User: The target is bacterial ammonia monooxygenase: MSGFTRLSAVLEDADGKLFFGCPGCNMLHGLNVLNGLKPDWTWNGDAEKPKFSPSVLVTYRWGPEQAEVRCHSFAREGRIEFFSDCTHALAGKTVDLPSVEDY

The starting binder is a nanobody: DVQLVESGGGLVQAGGSLRLSCAASGFTRLAFGMYWGRQAPGKGREWVSGIMVRTGATYYADSVKGRFTISRDNAKNTLYLQMNNLKPEDTALYYCARLDAGVPPVEYWGQGTQVTVSS

Predicted structure:
């Protein structure tokens, strides 16, 4: 049984983190907001059009070559704004936040 | 509590096959990716094979391409590694690992299952 609480079509709460879908990475991003852990984010309290500060930077390595993956974004106004330093196809673009059910 | 438990290792003669399993429990969302690593005695860790959970895309180290097949059973939250045509150099402790969503992303590791390939 999963412990998710759906806050809106675009936002979930699990384990004191707030999760939204990232169409650039094809994964959820989970932010420490309500759990006292670092690094943490400030949330505007709006589940339908969430805004988080500061920006979101996700890096990890994958595969036998351990290639770096970078996703750098800003979520606000119900959209996700990708910075140009992303390694995925949505670098530099802004799109609507997707339904978390798609993830 | 989150857990990754590997099984299916053992002793096998060269040319043989084994199927490793990794059961994942205690996780609340689908992983971003899962993968197998291995560590032979006296050597560093090697990244062997991985799968991106959402897309199903698979990845293999050159040393295992054509012999190993990674797969995942979504309903059982279980990762598999089918290992065919095993060689003595495949002898290692095989770990499964899970890369979860987060900022930063979180990696979880199992304790591993031993594979020993005799000549």
């Amino acid at each position: 049984m999963s412990g998710f609480t759906r806050l809106s079509a675009v936002l979930e709460d699990a384990d004191g983190k707030l999760f939204f879908g990232c169409p650039g990475c094809n994964m959820l991003h989970g932010l420490n907001v309500l759990n006292g852990l670092k690094p943490d984010w400030t949330w505007n309290g709006d589940a339908e059009k969430p805004k988080f500060s500061p920006s979101v930077l996700v890096t990890y390595r994958w595969g036998p070559e351990q290639a770096e993956v970078r996703c750098h974004s800003f979520a606000r106004e119900g959209r996700i704004e990708f910075f140009s330093d992303c390694t995925h196809a949505l670098a530099g673009k802004t799109v609507d936040l997707p339904s978390v059910e798609d993830y | 509590d989150v857990q990754l438990v590997e099984s299916g290792g053992g002793l096998v003669q060269a040319g043989g096959s084994l199927r490793l399993s990794c059961a994942a429990s205690g996780f609340t969302r689908l992983a971003f990716g899962m993968y197998w690593g291995r560590q032979a005695p006296g050597k560093g860790r090697e990244w062997v094979s991985g799968i991106m959970v959402r897309t199903g895309a698979t990845y293999y180290a050159d040393s295992v391409k054509g012999r190993f097949t990674i797969s995942r059973d979504n309903a059982k939250n279980t990762l598999y590694l089918q290992m065919n045509n095993l060689k003595p150099e495949d002898t290692a402790l095989y770990y499964c690992a899970r890369l979860d969503a987060g900022v930063p992303p979180v990696e979880y590791w199992g304790q591993g299952t031993q594979v020993t390939v005799s000549s």

Where do they meet?

Model: Several binder side chains surround the target's Tyr60 and Trp62. CDR3 lies against a target strand at Gly30, while Arg29 in CDR1 forms a salt bridge with target Glu12. Numbering is sequential along each chain, with no antibody scheme. All structures and outcomes here are computed, and none is confirmed by experiment.

User: The first design is L99D+V103Y, in CDR3. Leu99 rests on target Tyr60 and Trp62, and Val103 nestles among target His29, Leu31, Trp41, Val56 and Val58. Is this a help, a hindrance, or neither?

Model: A large predicted hindrance. No reliable binding arrangement emerges. Burying a charge or crowding a valine-sized pocket could each be responsible.

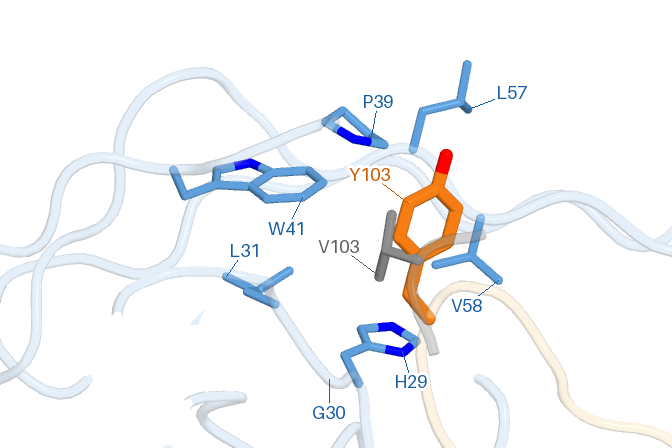
V103Y near target Leu31, Trp41 and Val58, with the old side chain gray, the new one orange and target residues blue. In every panel, a dashed line is a polar contact in that particular model; a bond that most other predictions lack is treated as absent in the text.

User: Does F32W+V103Q make a better binder? Phe32 in CDR1 touches target Met27 and Tyr60, and Val103 fills that pocket while pairing backbones with target Gly30.

Model: No, it is predicted to be on par, so the start remains the working design. The tryptophan also reaches target Leu28 and Val58, hydrogen-bonding to the former's backbone, while the glutamine keeps only target Leu31 and Trp41. A gain may be cancelling a loss.

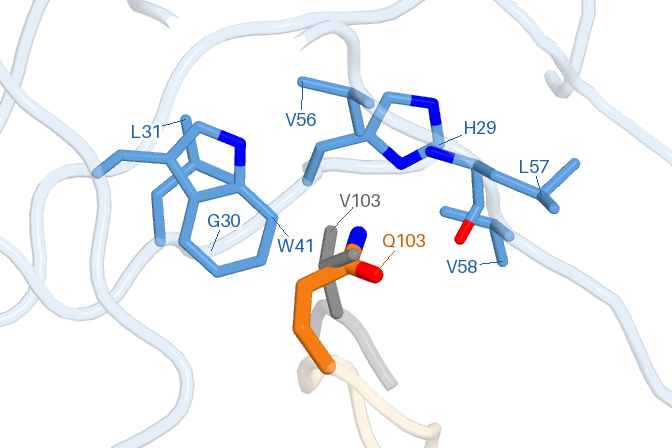
V103Q with target Gly30, Leu31 and Trp41.

User: Tyr35 in CDR1 leans on target Trp62, which Gly50 in CDR2 only grazes. Is Y35M+G50K going to bind worse?

Model: Yes, it is expected to. Both positions keep similar contacts, but the binder shifts, and its framework Trp47 leaves target Trp62 and Gly63. Either change might disturb the fit there.

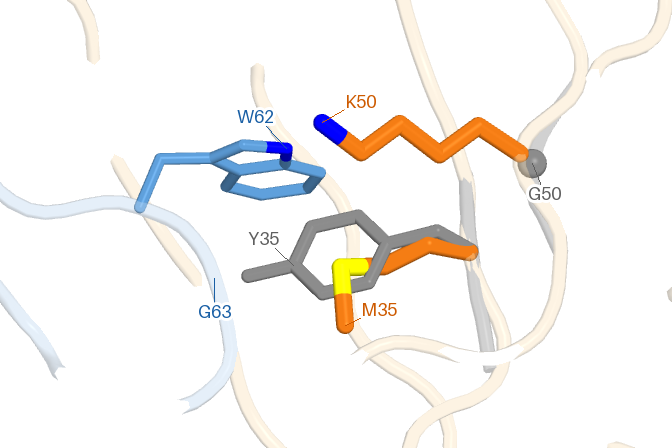
Y35M+G50K by target Trp62 and Gly63, with the old binder laid onto the new pose.

User: Gly33 in CDR1 hardly reaches target Trp62. What is the verdict on G33L?

Model: A hindrance, as modelled. The leucine meets that tryptophan, but binder Leu99 loses it, and binder Ala101 leaves target Leu28. The added bulk seems to displace existing packing.

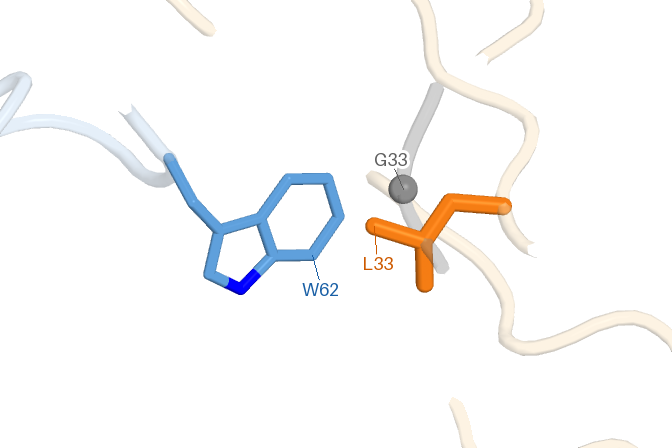
G33L beside target Trp62.

User: Phe32 sits against target Met27 and Tyr60, and Ile51 in CDR2 skims target Trp62. Is F32R+I51L better than the working design?

Model: Yes, it is predicted to bind far better and becomes the working design. The arginine keeps both contacts and hydrogen-bonds to target His29. Binder Met52 gains target Tyr60, and binder Ala101 trades target Leu28 for a backbone bond with Gly30. Arginine plausibly suits this spot because its long stem packs while its tip bonds, though this pair cannot separate the two changes.

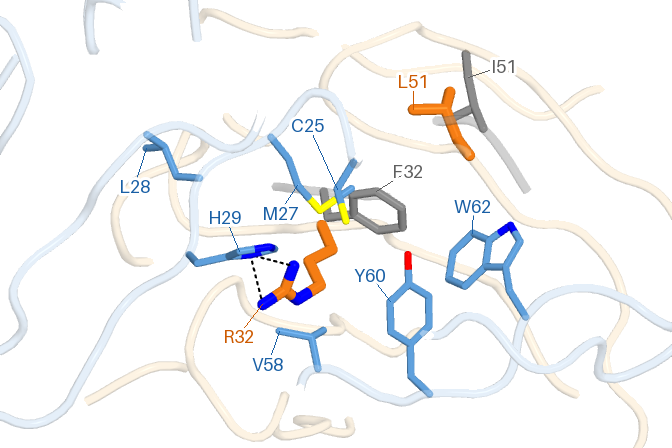
F32R+I51L with target Met27, His29, Tyr60 and Trp62.

User: Arg32 now bonds to target His29, and Met52 in CDR2 lies on target Tyr60 and Trp62. Will R32F+M52N bind worse?

Model: Yes, far worse in the prediction. That bond disappears, as does binder Ala101's backbone bond, and the asparagine merely brushes target Asn26. Lost bonding and lost packing may both contribute.

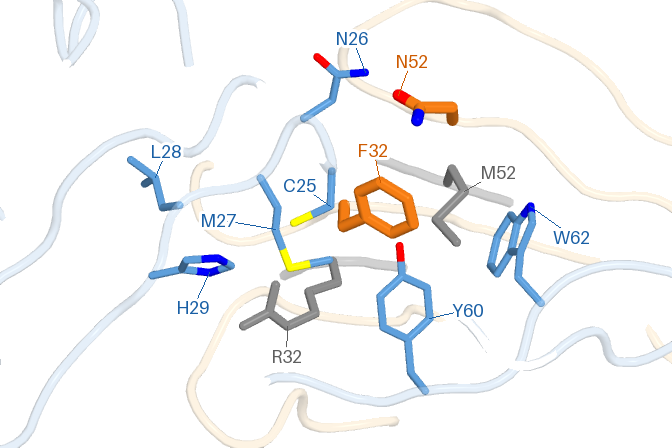
R32F+M52N among target Asn26, His29, Tyr60 and Trp62.

User: Gly33 grazes target Trp62, and Tyr35 presses against it. Does G33L+Y35F help or hinder?

Model: It hinders modelled binding greatly. The phenylalanine keeps that contact, and the leucine touches target Met27, Tyr60 and Trp62. Binder Arg32, however, loses target His29 and Tyr60, suggesting that the leucine takes its space.

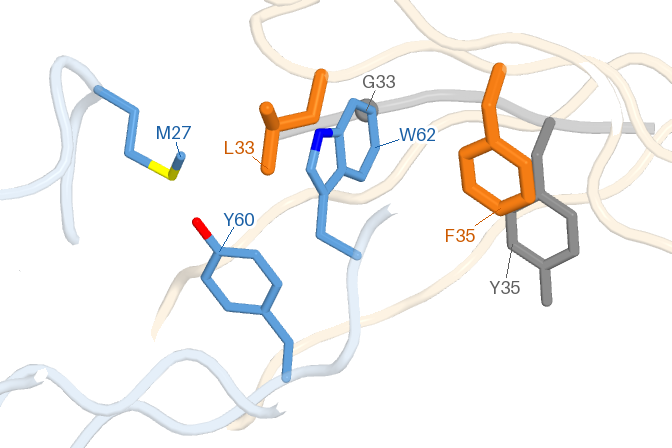
G33L+Y35F against target Met27, Tyr60 and Trp62.

User: Is L51I+R54N an improvement? In CDR2, Leu51 scarcely meets target Trp62, while Arg54 touches target Asn26 and Tyr103 and bonds to the Asp102 backbone.

Model: No, it is a far poorer predicted binder. The isoleucine stays peripheral, the asparagine retains only target Asn26, and binder Arg32 and Val103 both lose target His29. The disturbance seems to spread across loops, and either change could cause it.

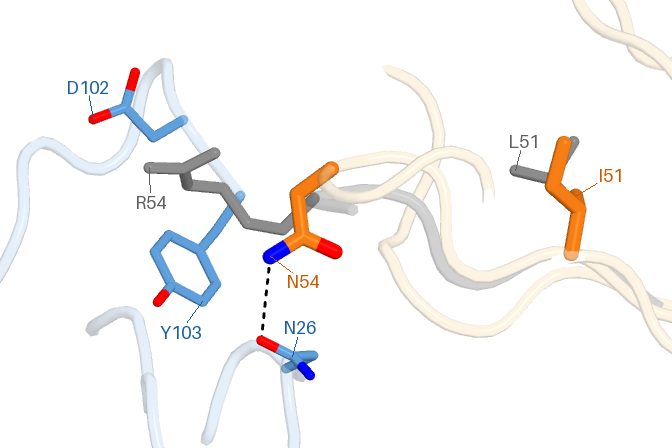
L51I+R54N with target Asn26, Asp102 and Tyr103, the old binder laid onto the new pose.

User: Is M52N alone going to bind worse? It replaces the methionine on target Tyr60 and Trp62.

Model: Yes, far worse, as computed. The asparagine hardly reaches target Trp62, and the binder shifts. A short polar side chain probably cannot replace methionine's flexible, greasy surface against aromatic rings.

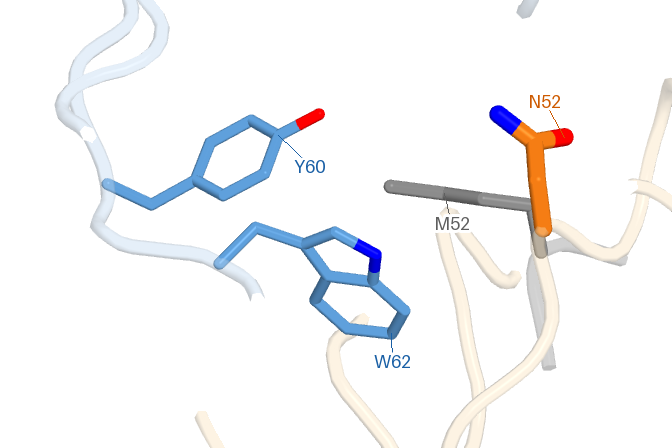
M52N beside target Tyr60 and Trp62.

User: Tyr59 in CDR2 contacts target Trp62, and Leu99 contacts both target rings. Is Y59R+L99R a help, a hindrance, or neither?

Model: A severe predicted hindrance, with no dependable placement of the binder. Both designs that put a charge at binder position 99 fare this way, suggesting that it needs a hydrophobic residue, although each carries another change.

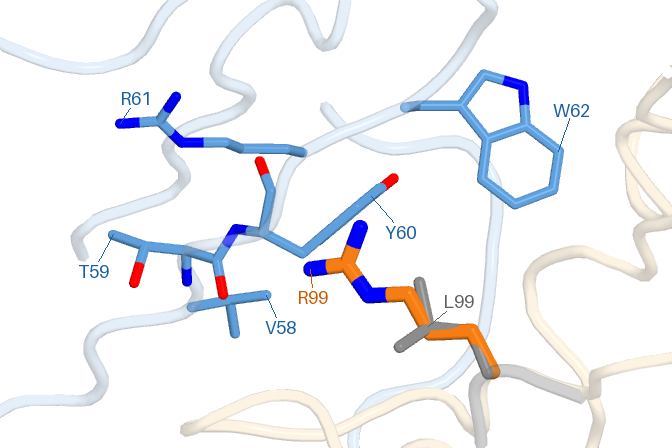
L99R near target Tyr60 and Trp62, with the variant laid onto the earlier design's pose.

User: Does R32F+A57E beat the working design? Arg32 holds target Met27, Tyr60 and His29, while Ala57 in CDR2 has no lasting contact.

Model: No, its expected binding is far poorer. The glutamate makes no stable contact either, and the phenylalanine packs without bonding to target His29. Losing the arginine is the likelier cause.

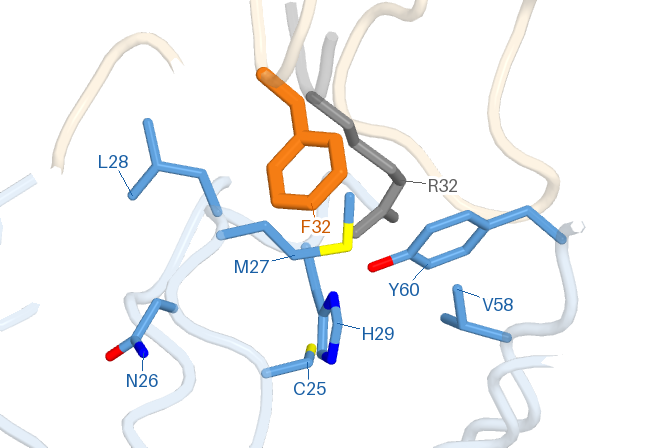
R32F with target Met27, His29 and Tyr60.

User: Gly33 skims target Trp62, and Tyr59 rests on it. Will G33N+Y59F bind worse?

Model: Yes, the prediction is far worse. The phenylalanine preserves that contact, but the asparagine settles on target Met27 and Trp62, and binder Arg32 loses target Met27 and His29. Crowding from position 33 again looks likely.

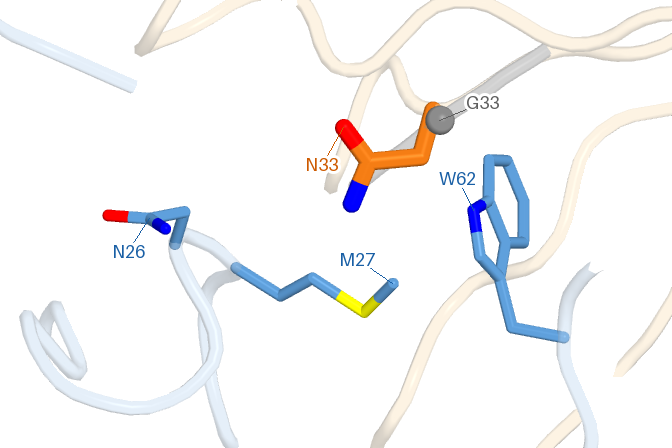
G33N near target Met27 and Trp62, with the old binder laid onto the new pose.

User: What is the verdict on R32F alone, replacing the arginine that contacts target Met27, Tyr60 and His29?

Model: A large hindrance to predicted binding. The ring keeps the packing, but the bond to target His29 goes, along with binder Ala101's bond to target Gly30. Since binder Leu51 stays, this isolates the arginine's contribution, probably made through its polar tip.

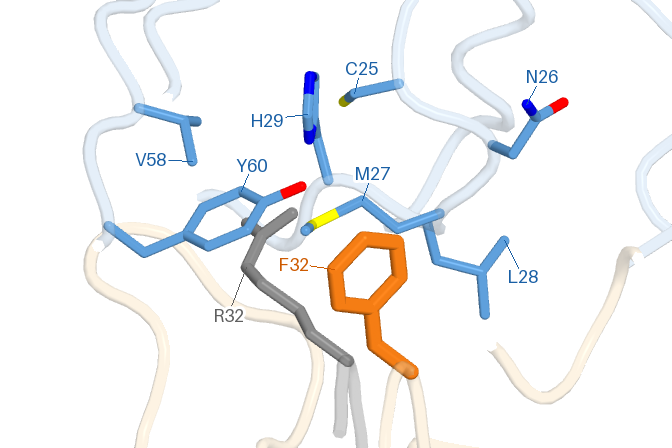
R32F beside target Met27, His29 and Tyr60.

User: Arg54 contacts target Asn26, Asp102 and Tyr103, and its neighbor Thr55 brushes target Asn26. Is R54N+T55S a better binder?

Model: Yes, it is predicted to be better and becomes the working design. The new asparagine hydrogen-bonds to both the backbone and side chain of target Asn26 and touches Tyr103, while the serine stays marginal. R54N lacks those bonds when paired with L51I, so its neighbors may determine how it sits. Neither change earns the credit alone.

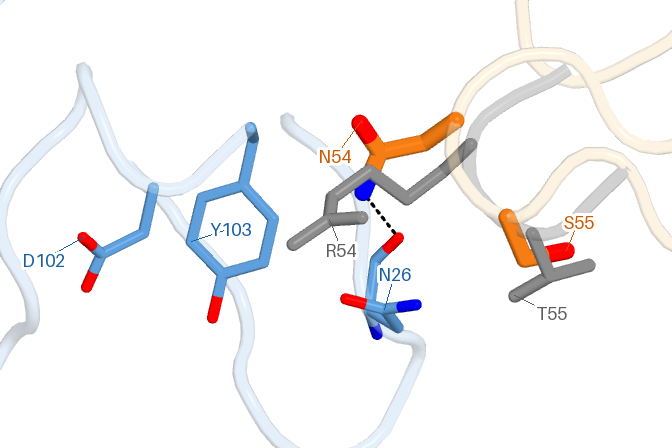
R54N+T55S with target Asn26, Asp102 and Tyr103.

User: Gly33 still only grazes target Trp62. Is G33L going to bind worse in this setting?

Model: Yes, far worse, as modelled. The leucine covers target Met27, Tyr60 and Trp62, while binder Arg32 turns from target His29 and Tyr60 toward Tyr103. Glycine apparently serves by leaving its neighbors room.

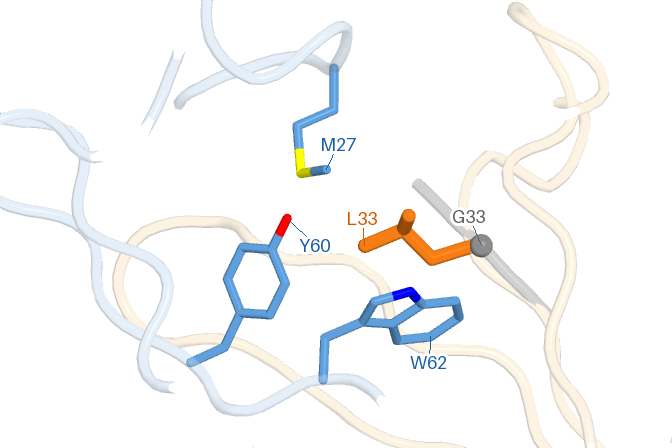
G33L by target Met27, Tyr60 and Trp62, with the old binder laid onto the new pose.

User: Tyr35 lies against target Trp62. Is Y35F alone a help, a hindrance, or neither?

Model: A predicted help, and it joins the working design. The ring keeps its contact, and binder Arg29 gains packing and a hydrogen bond with target Tyr103. Shedding the hydroxyl may suit these nonpolar surroundings, though the local contacts don't explain the gain. This points to G33L as the burden in their earlier pairing.

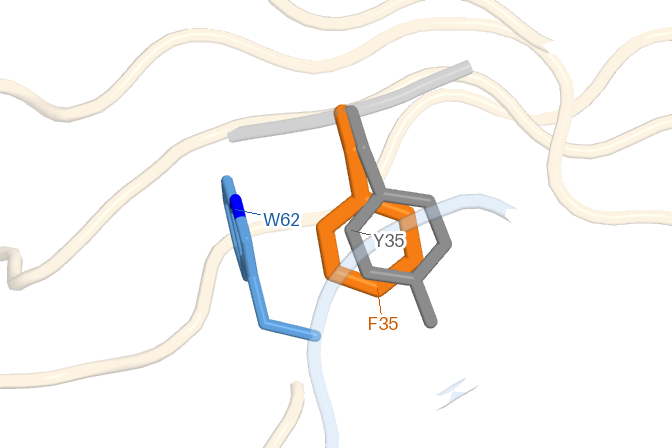
Y35F beside target Trp62.

User: Does R29K+V103I improve on that? Arg29 touches target Phe4, Leu28 and Tyr103, pairs with Glu12, and bonds to the target backbone at Val100 and Tyr103. Binder Val103 fills the pocket beside target Gly30.

Model: No, its computed binding is far poorer. The lysine keeps the salt bridge but loses both backbone bonds. The isoleucine loses target His29, Leu31 and the Gly30 bond. Lysine lacks arginine's broad bonding tip and isoleucine may overfill the pocket, so either could be responsible.

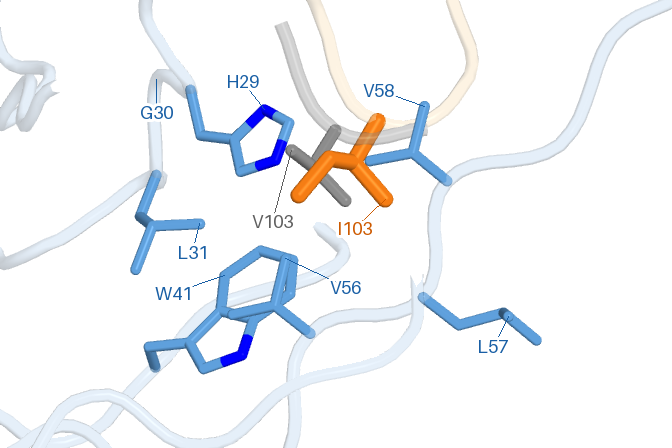
V103I among target Gly30, Trp41, Val56 and Val58.

User: Arg32 engages target Met27, His29 and Tyr60, and Leu99 spans target Tyr60 and Trp62. Will R32G+L99I bind worse?

Model: Yes, it is expected to be far worse. The isoleucine keeps both contacts, but the glycine scarcely reaches target Met27, and binder Phe27, Arg29 and Leu30 lose some packing. Removing the arginine probably loosens CDR1.

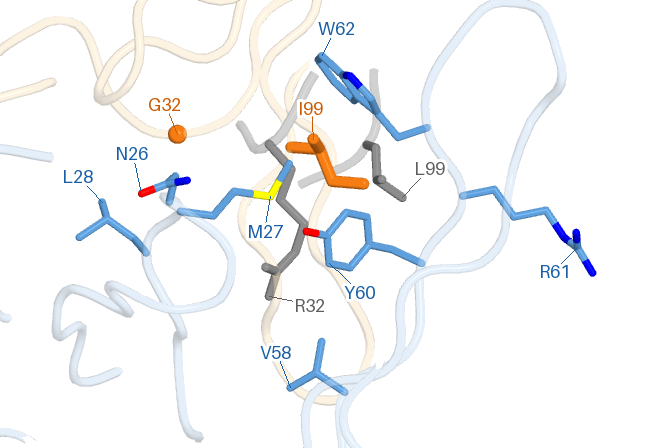
R32G+L99I with target Met27, Tyr60 and Trp62.

User: Which design is best overall?

Model: The one carrying F32R+Y35F+I51L+R54N+T55S, predicted to bind far better than the start, with a confidently modelled interface: DVQLVESGGGLVQAGGSLRLSCAASGFTRLARGMFWGRQAPGKGREWVSGLMVNSGATYYADSVKGRFTISRDNAKNTLYLQMNNLKPEDTALYYCARLDAGVPPVEYWGQGTQVTVSS

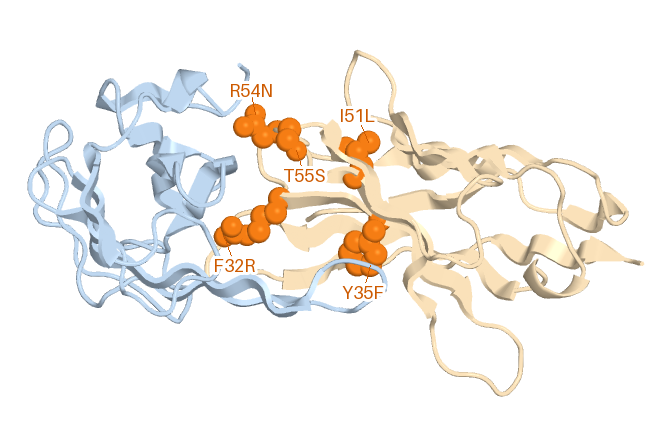
The whole final complex, with the target pale blue, the binder pale orange and side chains that differ from the start as orange spheres.

User: What does this target want from a binder?

Model: The predictions favor a hydrophobic cradle around target Tyr60 and Trp62, built from binder Phe35, Trp47, Met52, Tyr59 and Leu99. Beside it, they favor arginine at binder position 32, which both packs and bonds to target His29.

With evidence only from paired changes, they also favor a compact valine at binder position 103, pairing backbones with target Gly30; binder Arg29, reaching target Glu12 and nearby backbone; and binder Asn54, alongside Leu51 and Ser55, bonding to target Asn26.

On the binder, they disfavor added bulk at Gly33, a short polar residue at 52, losing Arg32 and, probably, charges within the cradle. An extra contact tends not to pay when it displaces a well-placed neighbor.